# Substitutions in a minibinder against ApaG

The target is the bacterial Co2+/Mg2+ efflux protein ApaG.

Target sequence: MNNVEIISNIIYLENQSDPSLPLHMFSYNIEIENKLDDSIQLLNRHWEITDGNGVMNIVNGKGVVGLQPIIEQNEKFSYSSFCPIPTEFGIMNGWYEMKTSSGMSFKANIPTINLFTPTSKKN

Starting minibinder: SKEEFIEVIKEILRKLKDKGNEEGIAELFDVLNTKGNVESVIKMAKKLGLEMDYEELEKLAEKGIQLV

Modelled complex:
Amino acid sequence: MNNVEIISNIIYLENQSDPSLPLHMFSYNIEIENKLDDSIQLLNRHWEITDGNGVMNIVNGKGVVGLQPIIEQNEKFSYSSFCPIPTEFGIMNGWYEMKTSSGMSFKANIPTINLFTPTSKKN
Amino acid sequence: SKEEFIEVIKEILRKLKDKGNEEGIAELFDVLNTKGNVESVIKMAKKLGLEMDYEELEKLAEKGIQLV
Repeated sequence: MNNVEIISNIIYLENQSDPSLPLHMFSYNIEIENKLDDSIQLLNRHWEITDGNGVMNIVNGKGVVGLQPIIEQNEKFSYSSFCPIPTEFGIMNGWYEMKTSSGMSFKANIPTINLFTPTSKKN
Repeated sequence: SKEEFIEVIKEILRKLKDKGNEEGIAELFDVLNTKGNVESVIKMAKKLGLEMDYEELEKLAEKGIQLV
């Protein structure tokens, strides 16, 4: 697990959002680096998305952005996607289900992503 | 395009807000995060009885756009 490193970056999309509706649109970028001695394949994603009202939505999906990428030793894979929430803040927690070419399955945990609009972040 | 999908999401939110349908708003965000495609959003909008141009929405759904 500590041999698969995951970094996230989050951007609030002001031009795609409308707080009066409400709609707060975030873009998240994920970078996955394989430091294992074996190649890995990302098979499934799991997200737990909690908004500022305490409402949680569970995502269980195949792959990411339509792919189940194979990441070779010492290689990186990056992708971006979107997360809509109705509140000015939220939290994303999750993991990827991975499989090595040798057949070992494991979960690669994703560091918690805090979703803050520019206004809420200044508090 | 994803931009067209986002505009559809906004139209649905306006209609739900105008009706005071808080449960429908919560359902929309659940569908967006769990399914993330236009087809699932259309199915939900029909279930809620929203008045929309479904012929145009079905054309958008054929593009296979995935948000989340």

All structures and binding outcomes here come from a structure prediction model, and none has been measured in an experiment.

## The binder's first helix

The first mutant carries phenylalanine in place of Ile9, valine in place of Lys10 and histidine in place of Lys17. Its predicted affinity is far lower than that of the starting design, which remains the reference. Phe9 reaches target Pro84 as well as Leu23, and His17 preserves the lysine's contacts. Val10, however, gives up target Gln16 and Leu21 and only grazes Leu23, while binder Asn33 loses its hydrogen bond to the target Pro84 backbone. The loss cannot be assigned to any one substitution.

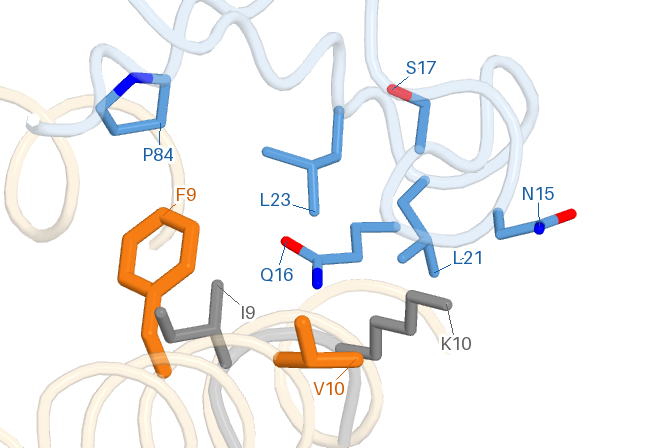
Valine at binder position 10 and phenylalanine at 9 near target Gln16, Leu21, Leu23 and Pro84, with old side chains gray, new ones orange and target residues blue. These views use one predicted model apiece and draw its polar contacts as dashes; only those that persist from model to model count as bonds in the text.

With phenylalanine in place of Lys2, predicted affinity is higher, and this mutant becomes the reference. The lysine lay against target Phe82; the ring keeps that contact and adds Gln16. An aromatic neighbor probably suits a flat, nonpolar side chain better than a flexible, charged one.

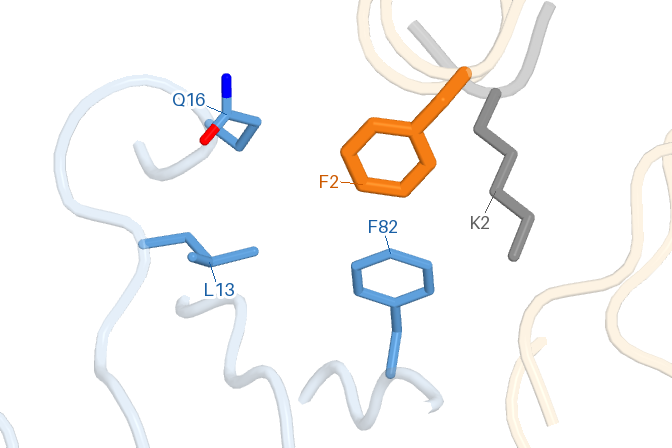
Phenylalanine in place of binder Lys2, with target Leu13, Gln16 and Phe82.

## The helices and the C-terminal loop

Tryptophan in place of binder Leu13, leucine in place of Asn33 and phenylalanine in place of Thr34 together give a mutant far inferior by the score, and none is retained. Trp13 adds contact with target Pro22, but binder Ile9 and Lys10 lose target Leu23. Phe34, like the threonine, hardly meets the target. Leu33 cannot form the asparagine's hydrogen bond to the target Pro84 backbone, a plausible cost that this combination does not isolate.

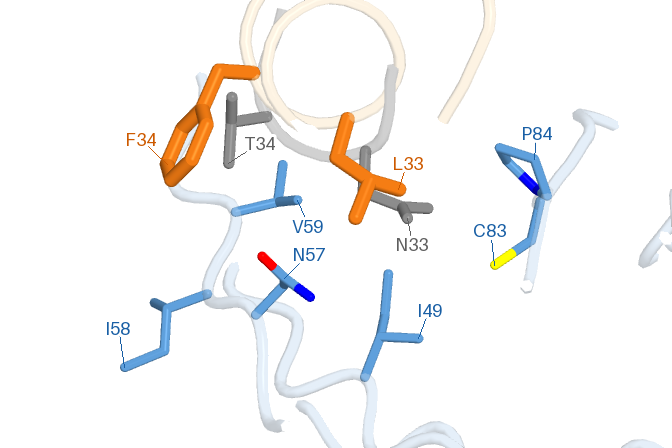
Leucine at binder position 33 and phenylalanine at 34, with target Ile49, Asn57, Ile58, Val59 and Pro84.

Methionine in place of Leu67, in the C-terminal loop, leaves predicted affinity about level, so leucine stays. Methionine adds contacts with target Met25 and Pro84 and keeps the hydrogen bonds to Ser81 and Phe82. Those bonds use the binder's backbone, which may explain why either side chain serves.

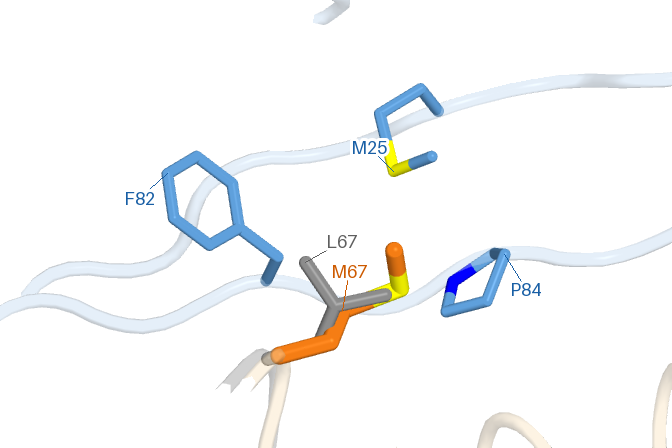
Methionine in place of binder Leu67, with target Met25, Phe82 and Pro84.

Predicted affinity is much lower with leucine in place of Phe29, in the second helix, and the mutant is set aside. The ring spans target Leu23, Pro84, Ile85 and Pro86, whereas leucine reaches only Pro86. Hydrophobicity alone seems insufficient without the breadth of a ring.

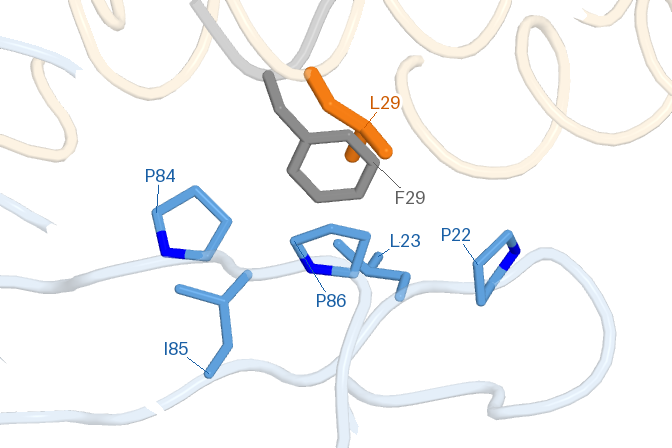
Leucine in place of binder Phe29, with target Leu23, Pro84, Ile85 and Pro86.

Tyrosine in place of Phe29 is comparable by the score and is not adopted. It preserves the ring's contacts and adds a hydrogen bond to the backbone of target Pro22. That bond may only repay the cost of taking the hydroxyl out of water.

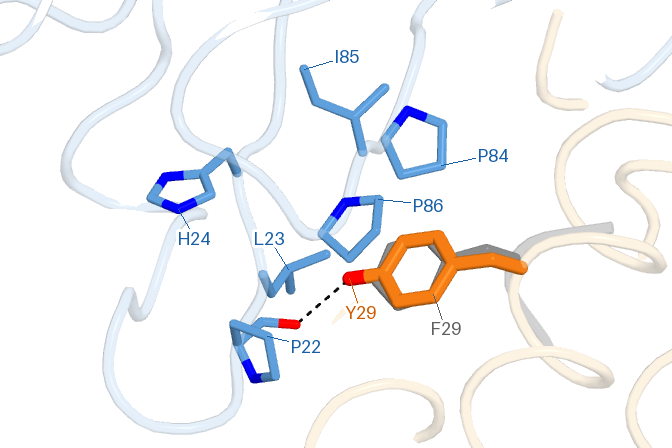
Tyrosine in place of binder Phe29, with target Pro22, Leu23 and Pro84 to Pro86.

The mutant with glutamate in place of Val68 is superior by the score and takes over as the reference. Valine offered only a backbone hydrogen bond to target Arg45. Glutamate forms a salt bridge with that arginine, hydrogen-bonds to target Tyr28 and Ser81, and touches Val65. Elsewhere, binder Asn33 gains a hydrogen bond to target Asn57, and Leu67 meets target Pro84. An acid complements arginine, but this comparison does not show which change matters.

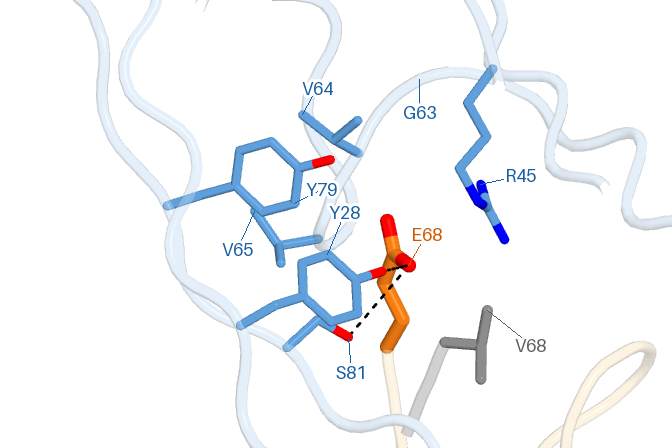
Glutamate in place of binder Val68, with target Tyr28, Arg45, Val65 and Ser81.

## The surface around target Leu21, Leu23 and Pro84

Glutamate in place of Lys10 makes little difference to predicted affinity, and lysine is kept. The side chain still rests against target Leu21, though no longer against Leu23. Tolerance of the reversed charge suggests that this contact uses mainly the nonpolar stem common to both residues.

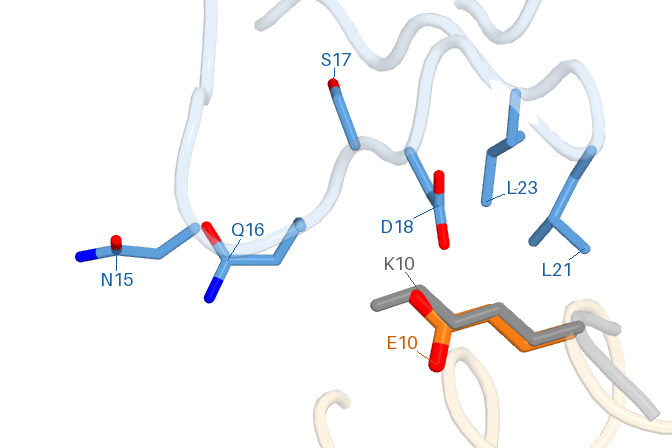
Glutamate in place of binder Lys10, with target Asn15 to Asp18, Leu21 and Leu23.

With tryptophan in place of Phe29, predicted affinity is lower, so phenylalanine remains. Both rings touch the same target residues, and those contacts do not explain the decline. The larger ring may shift the first helix, where binder Leu13 loses target Leu23 and Lys17 loses target Leu21.

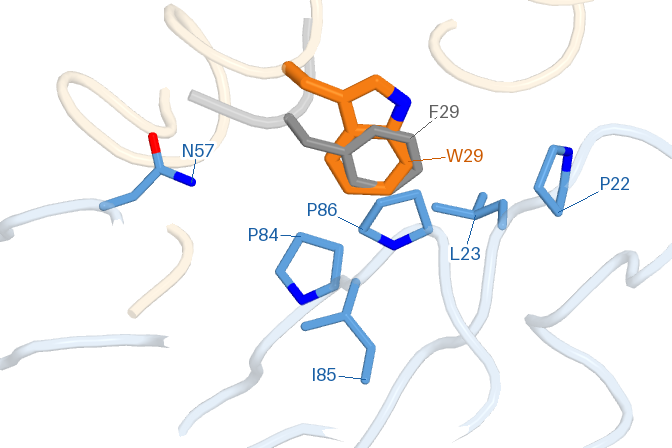
Tryptophan in place of binder Phe29, with target Leu23, Asn57 and Pro84 to Pro86.

A mutant combining glycine in place of Ile9, leucine in place of Phe29 and arginine in place of Leu32 is far inferior by the score and is discarded. The model cannot place it reliably on the target, so its contacts cannot be interpreted. The original residues together covered target Leu23 and Pro84 to Pro86. Leu29 was already costly alone, and glycine both removes a side chain and tends to destabilize a helix.

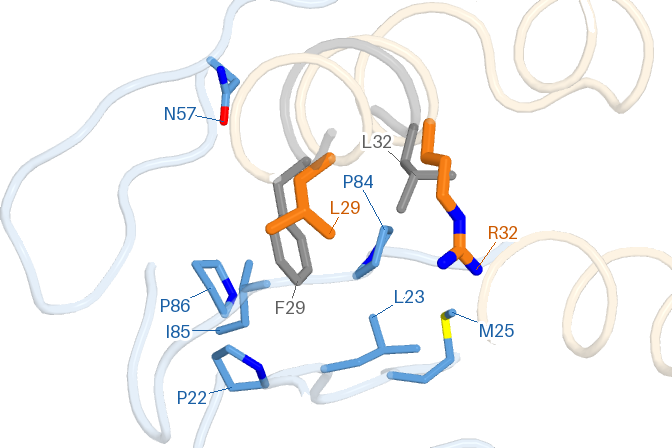
Leucine at binder position 29 and arginine at 32, with target Leu23, Met25 and Pro84 to Pro86.

Predicted affinity is essentially unchanged by isoleucine in place of binder Leu13, which is not carried forward. Both isomers lie against target Leu21 and Leu23, so the position of the branch appears unimportant.

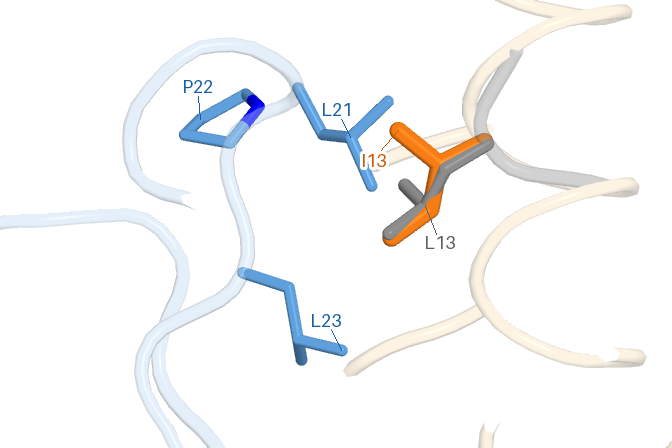
Isoleucine in place of binder Leu13, with target Leu21, Pro22 and Leu23.

Arginine in place of Leu32, on its own, gives a much lower predicted affinity, and the reference stands. Leucine covers target Pro84, whereas arginine leaves it and merely brushes Ile58. Binder Asp30 and Asn33 also lose their hydrogen bonds to target Asn57. A long, charged side chain probably fits poorly against the proline and displaces the second helix.

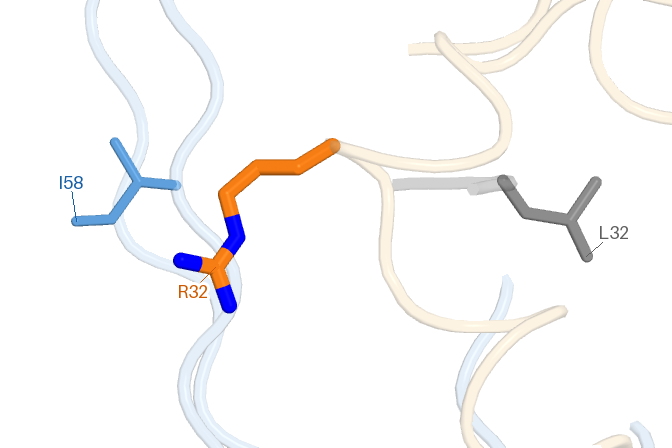
Arginine in place of binder Leu32 near target Ile58, with the reference binder laid onto the mutant's pose.

Valine in place of Ile9, arginine in place of Lys17 and isoleucine in place of Thr34 make a mutant inferior by the score, and all are dropped. Arg17 reproduces the lysine's hydrogen bond to the target Ser20 backbone and its contact with Leu21, while position 34 stays peripheral. The shorter Val9 almost loses target Leu23, a possible but untested cause.

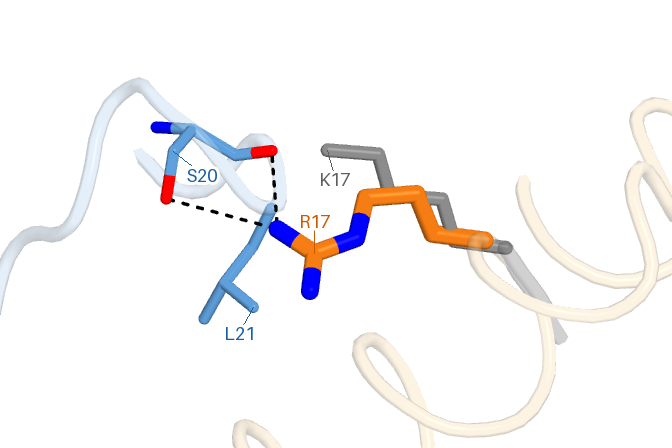
Arginine in place of binder Lys17, with target Ser20 and Leu21.

## The C-terminal residue and the neighbors of target Pro22

Alanine in place of Glu68 yields about the same predicted affinity, and glutamate stays in the reference. Alanine makes only faint contact with target Arg45 and Ser81, without the salt bridge or hydrogen bonds. These interactions therefore appear dispensable, and the contacts leave glutamate's earlier advantage over valine unexplained.

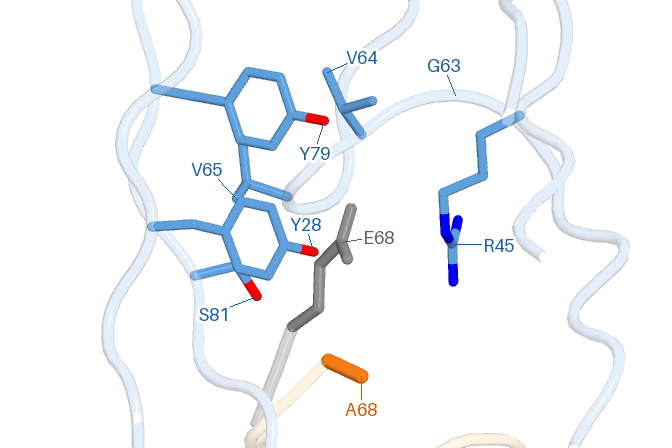
Alanine in place of binder Glu68, with target Tyr28, Arg45, Val65 and Ser81.

The mutant with glutamine in place of binder Leu13 is also level by the score and is not pursued. It retains target Leu21 and trades the Leu23 contact for a hydrogen bond to the Pro22 backbone. The site seems to accept either polar or nonpolar side chains of moderate size.

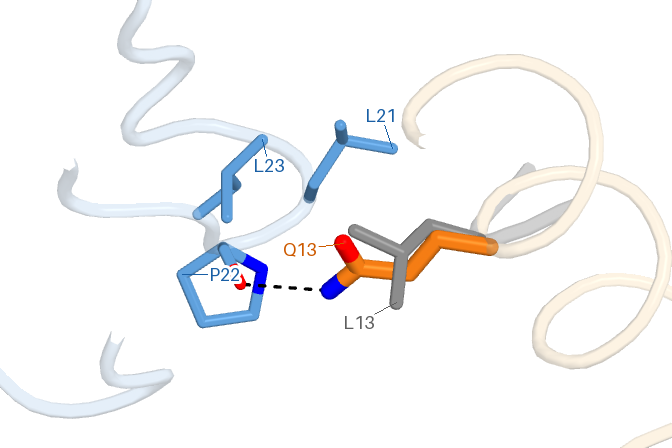
Glutamine in place of binder Leu13, with target Leu21, Pro22 and Leu23.

With valine in place of Ile6, histidine in place of Phe29 and leucine in place of Glu68, predicted affinity is higher, and all three enter the reference. Val6 maintains contact with target Gln16. His29 keeps target Leu23 and Pro86, relinquishes Pro84 and Ile85, and hydrogen-bonds to the Pro22 backbone. Leu68 exchanges the salt bridge for a nonpolar site among target Tyr28, Ile49, Val59 and Cys83, while its backbone hydrogen-bonds to target Tyr28, Arg45, Ser81 and Phe82. Burying the leucine is a plausible source of the gain, although no substitution here is tested alone.

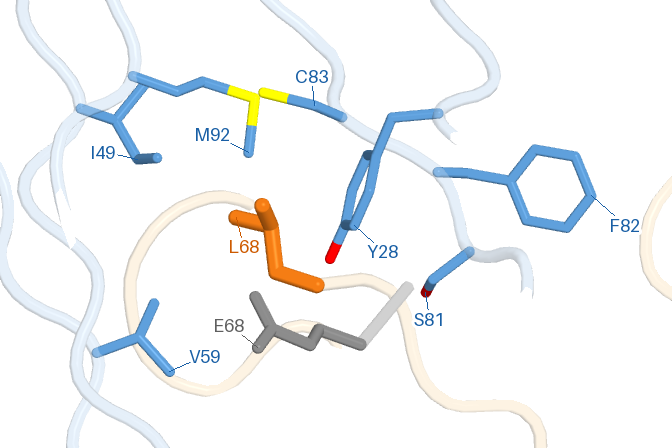
Leucine in place of binder Glu68, with target Tyr28, Ile49, Val59, Phe82 and Cys83, and the preceding reference laid onto the mutant's pose.

Arginine in place of His29 is far inferior by the score, so histidine is retained. Arginine keeps the hydrogen bond to target Pro22 and the contact with Pro86, but loses Leu23, as leucine did at this position. The hydrogen bond apparently cannot compensate for the missing ring.

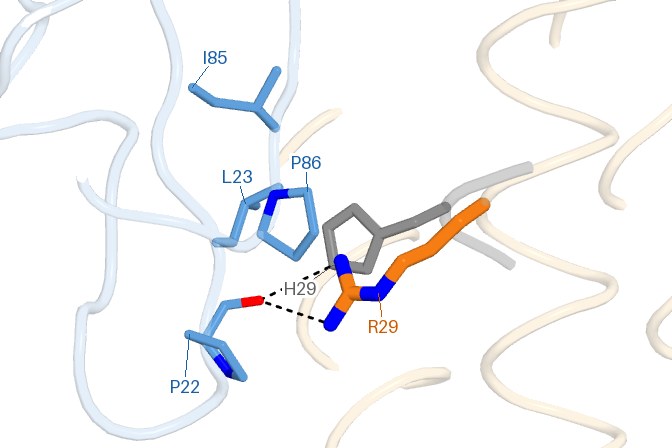
Arginine in place of binder His29, with target Pro22, Leu23, Ile85 and Pro86.

## The whole interface

The best design carries Phe2, Val6, His29 and Leu68. Its predicted affinity is far higher than that of the starting design, and its interface is modelled with confidence.

Final minibinder: SFEEFVEVIKEILRKLKDKGNEEGIAELHDVLNTKGNVESVIKMAKKLGLEMDYEELEKLAEKGIQLL

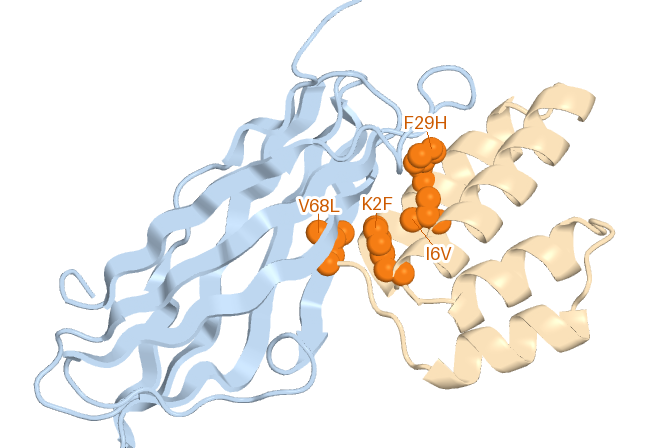
The final complex, with the target pale blue, the binder pale orange and side chains that differ from the start as orange spheres.

The predictions favor a binder that covers the nonpolar surface of ApaG formed by Leu21, Leu23, Phe82, Pro84 and Pro86. Binder position 29 calls for a moderately sized aromatic ring reaching target Leu23 and Pro86: phenylalanine, tyrosine or, in the combination tested, histidine. Phenylalanine is preferred to lysine at position 2, beside target Phe82, and leucine to arginine at position 32, against target Pro84. The best design also anchors its C-terminus through backbone hydrogen bonds and seats Leu68 among target Tyr28, Ile49, Val59 and Cys83, with no evident need for a salt bridge to Arg45.

Binder positions 10, 13 and 67 tolerate the single substitutions tried. Ile9 and Asn33 seem worth keeping, although they were changed only alongside other residues. The predictions weigh most clearly against leucine or arginine at position 29 and arginine at position 32, and less strongly against tryptophan at position 29.